Swaps in a minibinder against a ubiquinol-cytochrome c chaperone domain-containing protein

The target was a ubiquinol-cytochrome c chaperone domain-containing protein from Hyphomicrobiales.

Target sequence: MILRFFRRNDGGETIQRLYGAIVAQARNPAFYTDYDVPDTIEGRFEMILVHAFLLFHRLKDEDGERRSLSQKVFDVFCVDMDSNLREMGVGDLTVPKKMKRVAEAFYGRVGAYEAPLDARQADALGEAVLRNVYASRPEADLQAKALATYMIDTAGALKAIPFETFASGDFPAPSPVRNPSTETAPS

Starting binder sequence: MSEEEYEKMYKAASSLIEAAVKAYEDDDDDDDDDDDDEELLEALAFAALRVMFFLYMYGSNNNQ

The two are predicted to dock like this:
Amino acid sequence: MILRFFRRNDGGETIQRLYGAIVAQARNPAFYTDYDVPDTIEGRFEMILVHAFLLFHRLKDEDGERRSLSQKVFDVFCVDMDSNLREMGVGDLTVPKKMKRVAEAFYGRVGAYEAPLDARQADALGEAVLRNVYASRPEADLQAKALATYMIDTAGALKAIPFETFASGDFPAPSPVRNPSTETAPS
Amino acid sequence: MSEEEYEKMYKAASSLIEAAVKAYEDDDDDDDDDDDDEELLEALAFAALRVMFFLYMYGSNNNQ
């Protein structure tokens, strides 16, 4: 049902490659071994959402016809969200309810990332990350701050990447720093 | 767009999704005028979601 609203566009192979690159980055084992992101369906999806947000944030620098890239990737993300809901046993939602769940997952979560990311405030961003990725577990505070630092560094790196790279289906985010919780406390 | 205007438009789009959810659930009556109402409610929810994404991409004067 939802698929009829998110039909494949003419550039579908390139868009699928770009989304696949986002997913591949989000699946880097370091996030689950060194950053202690929960290795669950929910935690793995939260990392996809983090990286989709980083792409969309970068693409806000673009104007005109280039904005259609953001919408095309968002459409693929919505279809992937629907698949995740089905795997979690939430497959009987009506189309309006599915779209409500997409809105809540995306805007209720990424809305908290925007301002702290723009301000490069690892503390404030870390609080949003702790809520979204670590379920507000207080013992994950250092990991959430480390992930927030990764997001800030990655946003900076992506700014230097020309639009044409994303449009060709590539997402050249840097690898996460290994073992961040054993370094100097991020205070 | 001011942060206040962004919030108002975002709430309006979110309310349209909520209204579509409610109307879709209440439209499960036998004397319903057929699937056209359901298709309209689905299209409305889809349009509201796309408006929310547009506001996210352009909201708070994020244009350069």

All structures and changes in binding described here were predictions, not measurements.

The first design changed the binder's tyrosine 10 to valine, arginine 50 to asparagine, phenylalanine 53 to tyrosine and asparagine 63 to aspartate. Tyr10 had touched the target's Tyr107, Arg50 had paired with its Asp75, and Phe53 had nestled among its Phe56, Ser70, Gln71, Phe74 and Phe106. By the score, the result was far inferior to the start, which remained the working design. No reliable binding position emerged. Losing a salt bridge or burying a hydroxyl could each have been costly.

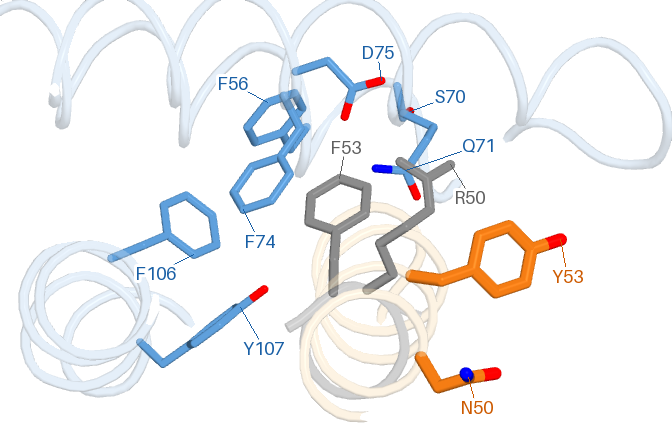
Phenylalanine 53 to tyrosine and arginine 50 to asparagine, overlaid on the earlier pose near Phe74 and Asp75, with old side chains gray, new ones orange and target residues blue. Each close-up shows one of several predicted models, with close polar atoms joined by dashes; the text follows the consensus of the predictions, so the two can differ.

Next came tyrosine 10 to leucine, leucine 41 to methionine and phenylalanine 53 to glutamate. Leu41 had only grazed the target's Pro96, while Phe53 occupied the aromatic pocket. This design scored far below the working design and could not be placed with confidence. A charge among phenylalanine rings was the likeliest problem.

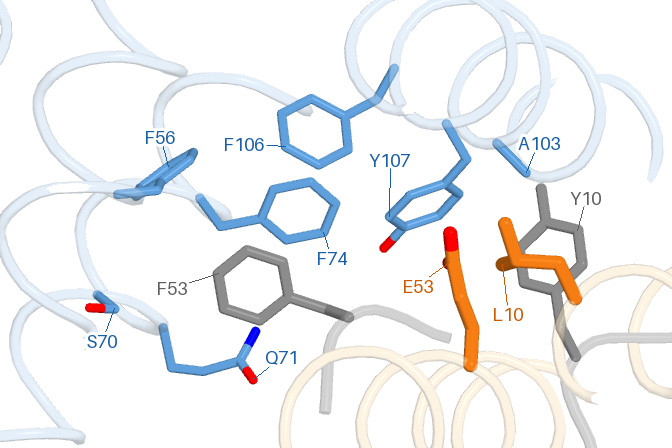
Phenylalanine 53 to glutamate and tyrosine 10 to leucine, overlaid on the earlier pose near the target's Phe74, Phe106 and Tyr107.

The third design swapped glutamate 18 to aspartate, aspartate 28 to leucine and tyrosine 56 to tryptophan. Glu18 had paired with the target's Lys100, Asp28 had no steady partner, and Tyr56 had met the target's Lys60, Phe106, Tyr107, Val110 and Glu114. The score was essentially level, and the swaps were not kept. Asp18 preserved the salt bridge and Leu28 brushed the target's Thr94. Trp56 retained hydrogen bonds to the target's Lys60 and Glu114, and reached its Phe53 and Phe56 while leaving Tyr107, perhaps an even trade.

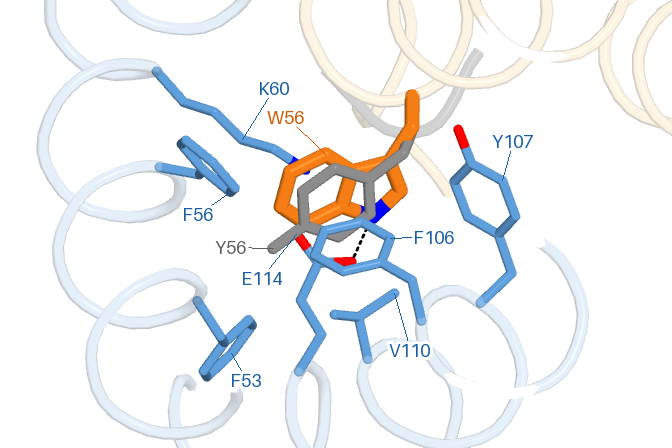
Tyrosine 56 to tryptophan beside the target's Phe53, Phe56, Lys60 and Glu114.

Glutamate 25 to isoleucine, alanine 45 to leucine and phenylalanine 53 to tyrosine were then combined. Glu25 had formed a salt bridge with the target's Lys97, and Ala45 had rested against its Pro96 and Met99. The combination proved far inferior, with no dependable pose. Crowding at position 45, the lost charge pair or the added pocket hydroxyl may have contributed.

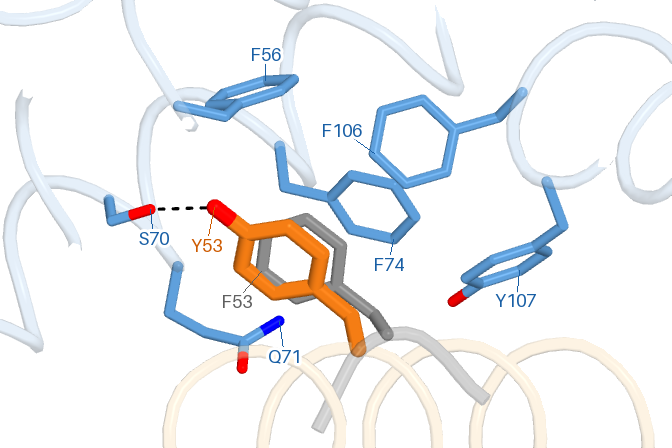
Phenylalanine 53 to tyrosine among the target's Phe56, Phe74 and Phe106.

The fifth design carried leucine 41 to valine, tyrosine 56 to glutamine and methionine 57 to leucine. Leu41 was peripheral, Tyr56 covered the target's Phe106 and Val110, and Met57 lay against its Phe56, Leu59, Lys60 and Ser70. The score fell sharply, and the binder's placement became uncertain. Glutamine probably could not replace the ring's broad surface, and branched leucine may have fitted less well than flexible methionine.

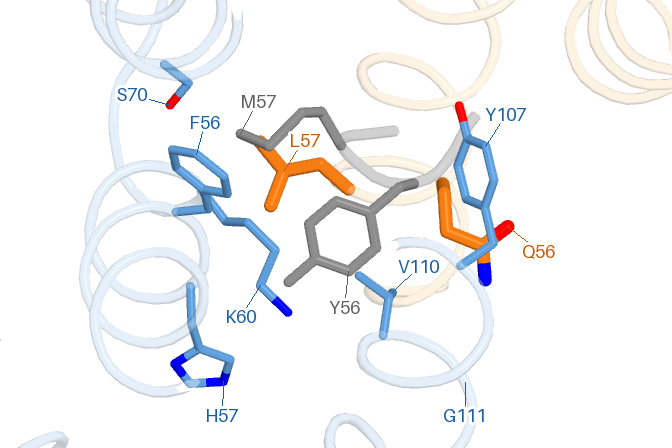
Tyrosine 56 to glutamine and methionine 57 to leucine near the target's Phe56, Lys60 and Val110.

Another design took glutamate 18 to arginine, phenylalanine 53 to leucine and asparagine 62 to phenylalanine. The first two had engaged the target's Lys100 and aromatic pocket respectively, while Asn62 had no regular contact. It was much inferior by the score and gave no trustworthy complex. Arginine may have repelled the lysine, and leucine may have underfilled the pocket.

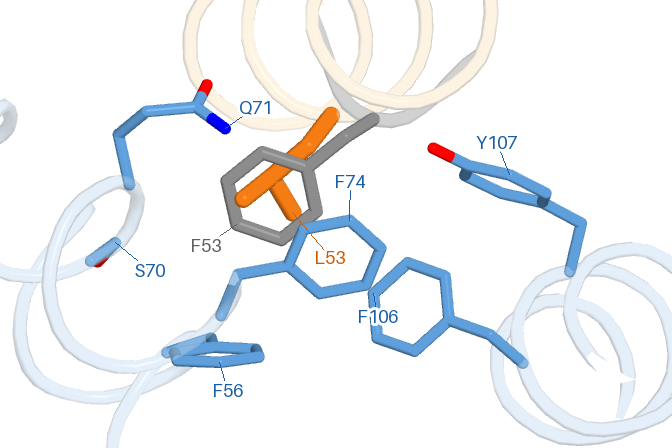
Phenylalanine 53 to leucine near the target's Phe56, Phe74 and Phe106.

The seventh design introduced tyrosine 10 to histidine, leucine 49 to phenylalanine, arginine 50 to glutamine and phenylalanine 53 to tyrosine. Besides the sites probed in the first design, this altered Leu49, which had sat against the target's Phe74, Met99, Val102 and Ala103. It ranked far beneath the working design, without a settled pose. Enlarging two neighbors on the binder's helix could have overcrowded the interface.

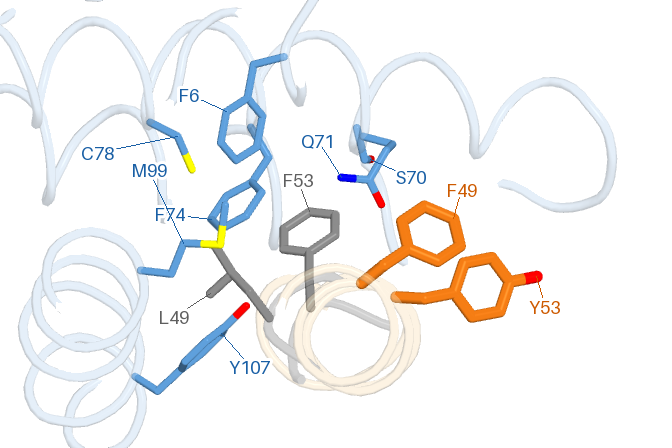
Leucine 49 to phenylalanine and phenylalanine 53 to tyrosine, overlaid on the earlier pose near the target's Phe74, Cys78 and Met99.

Serine 14 to phenylalanine, phenylalanine 46 to arginine and tyrosine 56 to tryptophan followed. Ser14 had lacked a steady partner, Phe46 had touched the target's Phe5, Phe6 and Met99, and Tyr56 had bonded to its Lys60 and Glu114. This set was superior by the score and became the working design. Phe14 now covered the target's Lys100, Ala103 and Glu104, Arg46 lay along its Val95 and Met99, and Trp56 sat as in the third design. The binder's Ser60 and Asn62 gained hydrogen bonds, while its Glu18 lost the salt bridge. Since Trp56 had earlier appeared without a gain, the new surface buried by Phe14 was a plausible, though unisolated, cause.

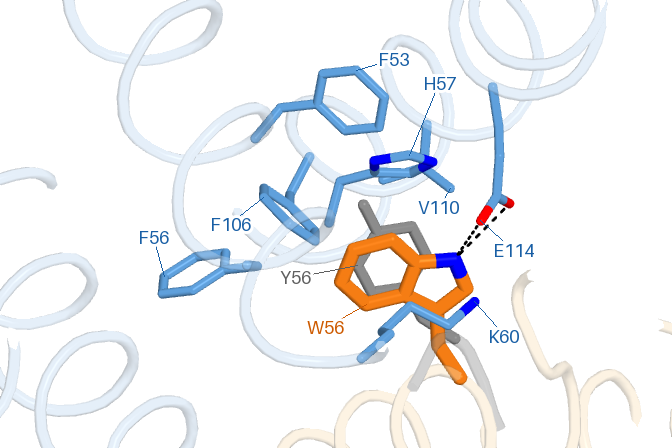
Tyrosine 56 to tryptophan near the target's Phe56, Lys60, Phe106 and Glu114.

The ninth design changed arginine 50 to lysine, methionine 52 to glutamine, phenylalanine 53 to tryptophan and phenylalanine 54 to aspartate. Flanking the pocket residue, Met52 had touched the target's Ala103 and Tyr107, Arg50 had paired with its Asp75, and Phe54 had skimmed its Gln71. The score marked this design as far inferior, and no convincing pose remained. Tryptophan may have been too large, and two hydrophobic neighbors had turned polar.

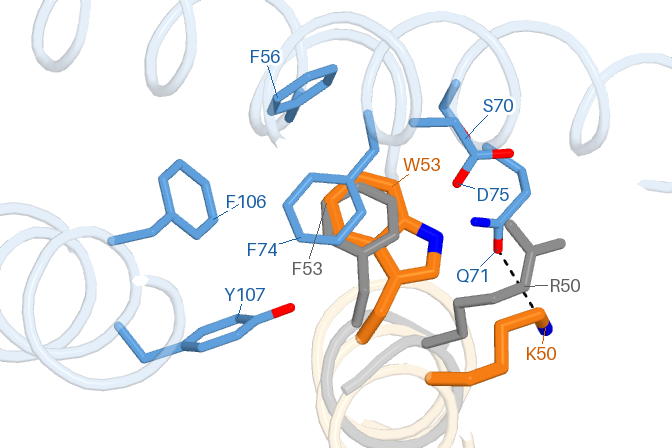
Phenylalanine 53 to tryptophan and arginine 50 to lysine near the target's Phe74, Asp75 and Phe106.

Tyrosine 24 to alanine, arginine 50 to histidine and tyrosine 58 to proline came next. Tyr24 had leaned on the target's Thr94 and Pro96, Arg50 had reached its Asp75, and Tyr58 had touched its Arg67 and bonded to the backbone of Gly64 and Ser68. A much inferior score resulted, with the binding position unresolved. Proline may have distorted the binder's second helix, while the other swaps removed bulk and charge.

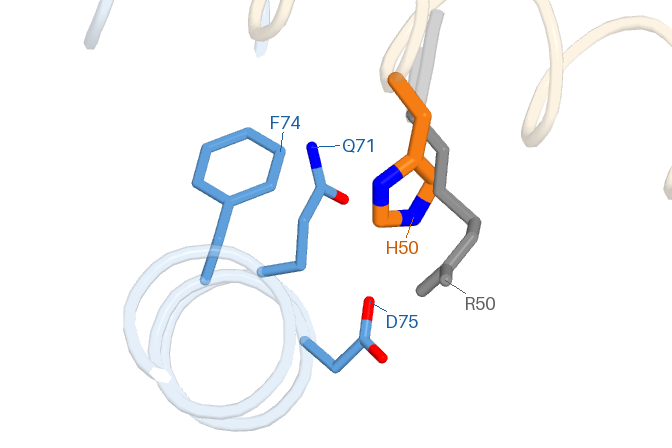
Arginine 50 to histidine near the target's Gln71, Phe74 and Asp75.

A single swap, glutamate 39 to arginine, reversed a charge that had no steady target contact. The score was about equal, so the working design stood. Arg39 found no partner either, and the binder's Asn62 lost hydrogen bonds to the target's His57 and Asp61 at no evident cost.

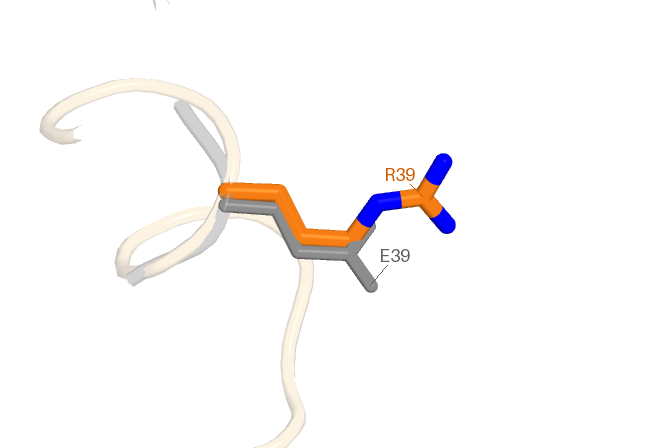
Glutamate 39 to arginine, with no target residue close enough to be drawn.

Tyrosine 10 to isoleucine was also tested alone, at the position touching the target's Tyr107. It was superior by the score and was carried forward. Ile10 touched the same residue, and the binder's Asn62 lost a hydrogen bond, so the contacts did not explain the gain.

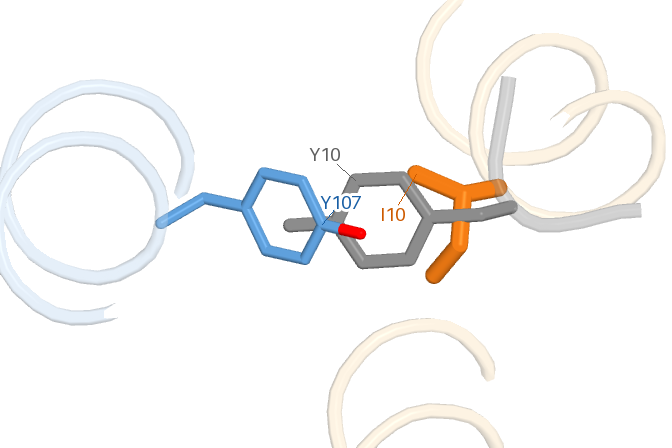
Tyrosine 10 to isoleucine beside the target's Tyr107.

The thirteenth design combined serine 2 to threonine, glutamate 3 to lysine, tryptophan 56 to tyrosine and serine 60 to alanine. Ser2 and Glu3 had no lasting contacts, Trp56 reached the target's Phe53 and Phe56, and Ser60 hydrogen-bonded to its Lys60. The result scored as inferior and was set aside. Tyr56 kept its hydrogen bonds but missed both phenylalanines, and Ala60 lost its partner. Either loss might have mattered, although tyrosine had held its own against tryptophan in the third design.

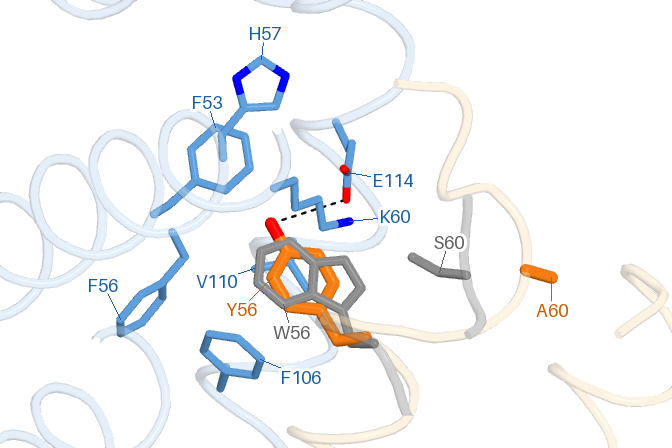
Tryptophan 56 to tyrosine and serine 60 to alanine near the target's Phe53, Phe56 and Lys60.

Isoleucine 10 to phenylalanine, alanine 20 to leucine, phenylalanine 53 to valine and serine 60 to tyrosine were made together. These residues had met, in order, the target's Tyr107, the edge of its Pro96, its aromatic pocket and its Lys60. By the score the design was far inferior, and its placement was unreliable. Valine probably left a cavity, though added bulk elsewhere could also have interfered.

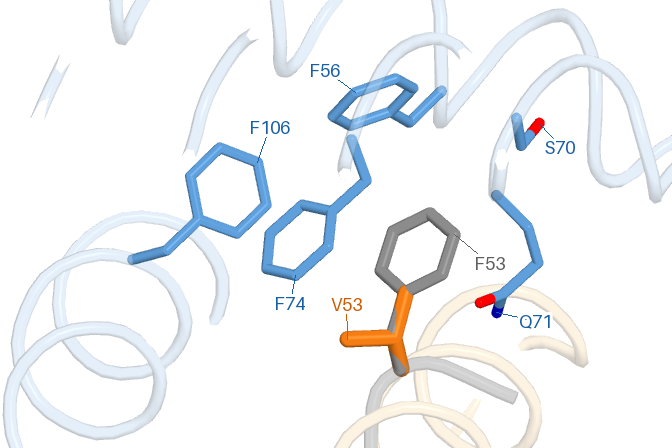
Phenylalanine 53 to valine among the target's Phe56, Phe74 and Phe106.

The fifteenth design swapped glutamate 18 to aspartate, aspartate 28 to leucine, alanine 48 to glycine and tyrosine 58 to glutamate. Glu18 by then only grazed the target's Lys100, Asp28 and Ala48 had no steady contacts, and Tyr58 lay against the target's Gly64 and Arg67. The score showed it to be superior, making it the working design. Asp18 restored the salt bridge to Lys100 and Glu58 formed one with Arg67, while Leu28 brushed the target's Thr94 and Gly48 stayed clear. The charge pairs probably helped, but no swap was isolated.

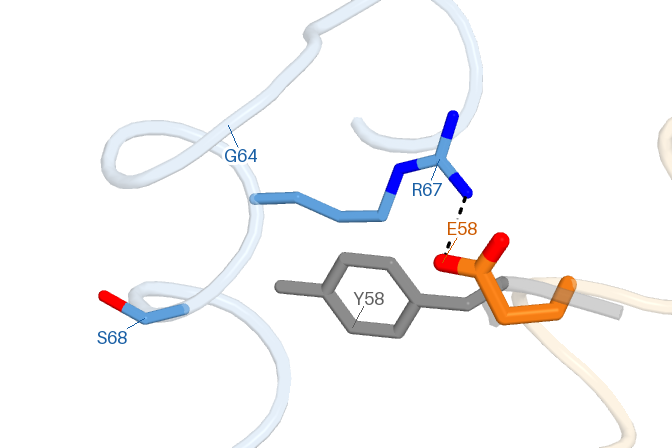
Tyrosine 58 to glutamate near the target's Gly64, Arg67 and Ser68.

Leucine 16 to threonine, isoleucine 17 to leucine and aspartate 35 to glutamate were then applied. Only Ile17 had steadily touched the target, at Lys100. This design was far inferior by the score, with no credible pose, and was dropped. The contacts offered little explanation, although Thr16 may have weakened the binder's own helix packing.

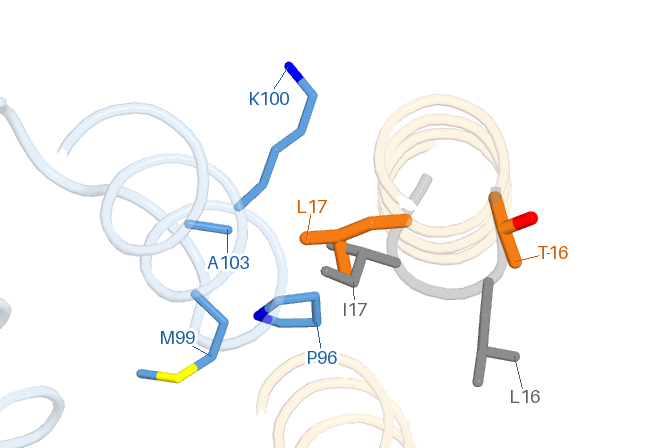
Isoleucine 17 to leucine and leucine 16 to threonine near the target's Pro96, Met99 and Lys100.

The fifteenth design was the best overall, far superior to the start by the score and with a confidently predicted interface. It carried Ile10, Phe14, Asp18, Leu28, Arg46, Gly48, Trp56 and Glu58.

Final binder sequence: MSEEEYEKMIKAAFSLIDAAVKAYEDDLDDDDDDDDDEELLEALARAGLRVMFFLWMEGSNNNQ

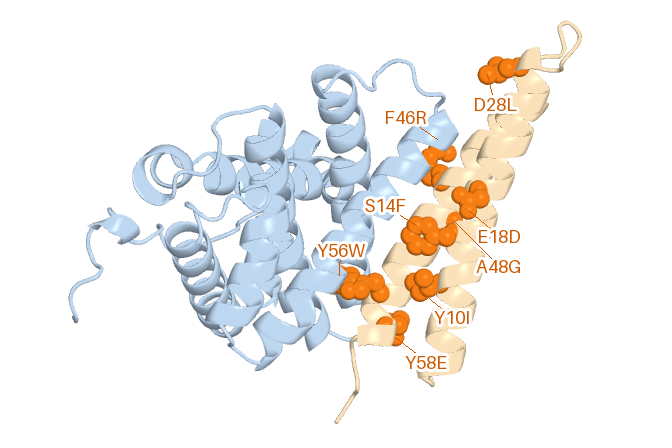
The final complex, with the target pale blue, the binder pale orange and side chains that differ from the start as orange spheres.

The predictions favored a hydrophobic core on the binder's second helix: phenylalanine at 53 in the target's Phe56, Phe74 and Phe106 pocket, leucine at 49, methionines at 52 and 57, and a large aromatic at 56 that could hydrogen-bond to the target's Glu114. On the first helix they favored isoleucine at 10 and phenylalanine at 14 beside the target's Tyr107, with Ile17, Val21 and Tyr24 retained along its Thr94 to Lys100 stretch. Around this core, the binder's Asp18, Glu25, Arg50 and Glu58 complemented the target's Lys100, Lys97, Asp75 and Arg67, respectively. The predictions argued most consistently against replacing the binder's Phe53 or Arg50, and also against glutamine at 56 or proline at 58, although each of these swaps was only tested alongside others.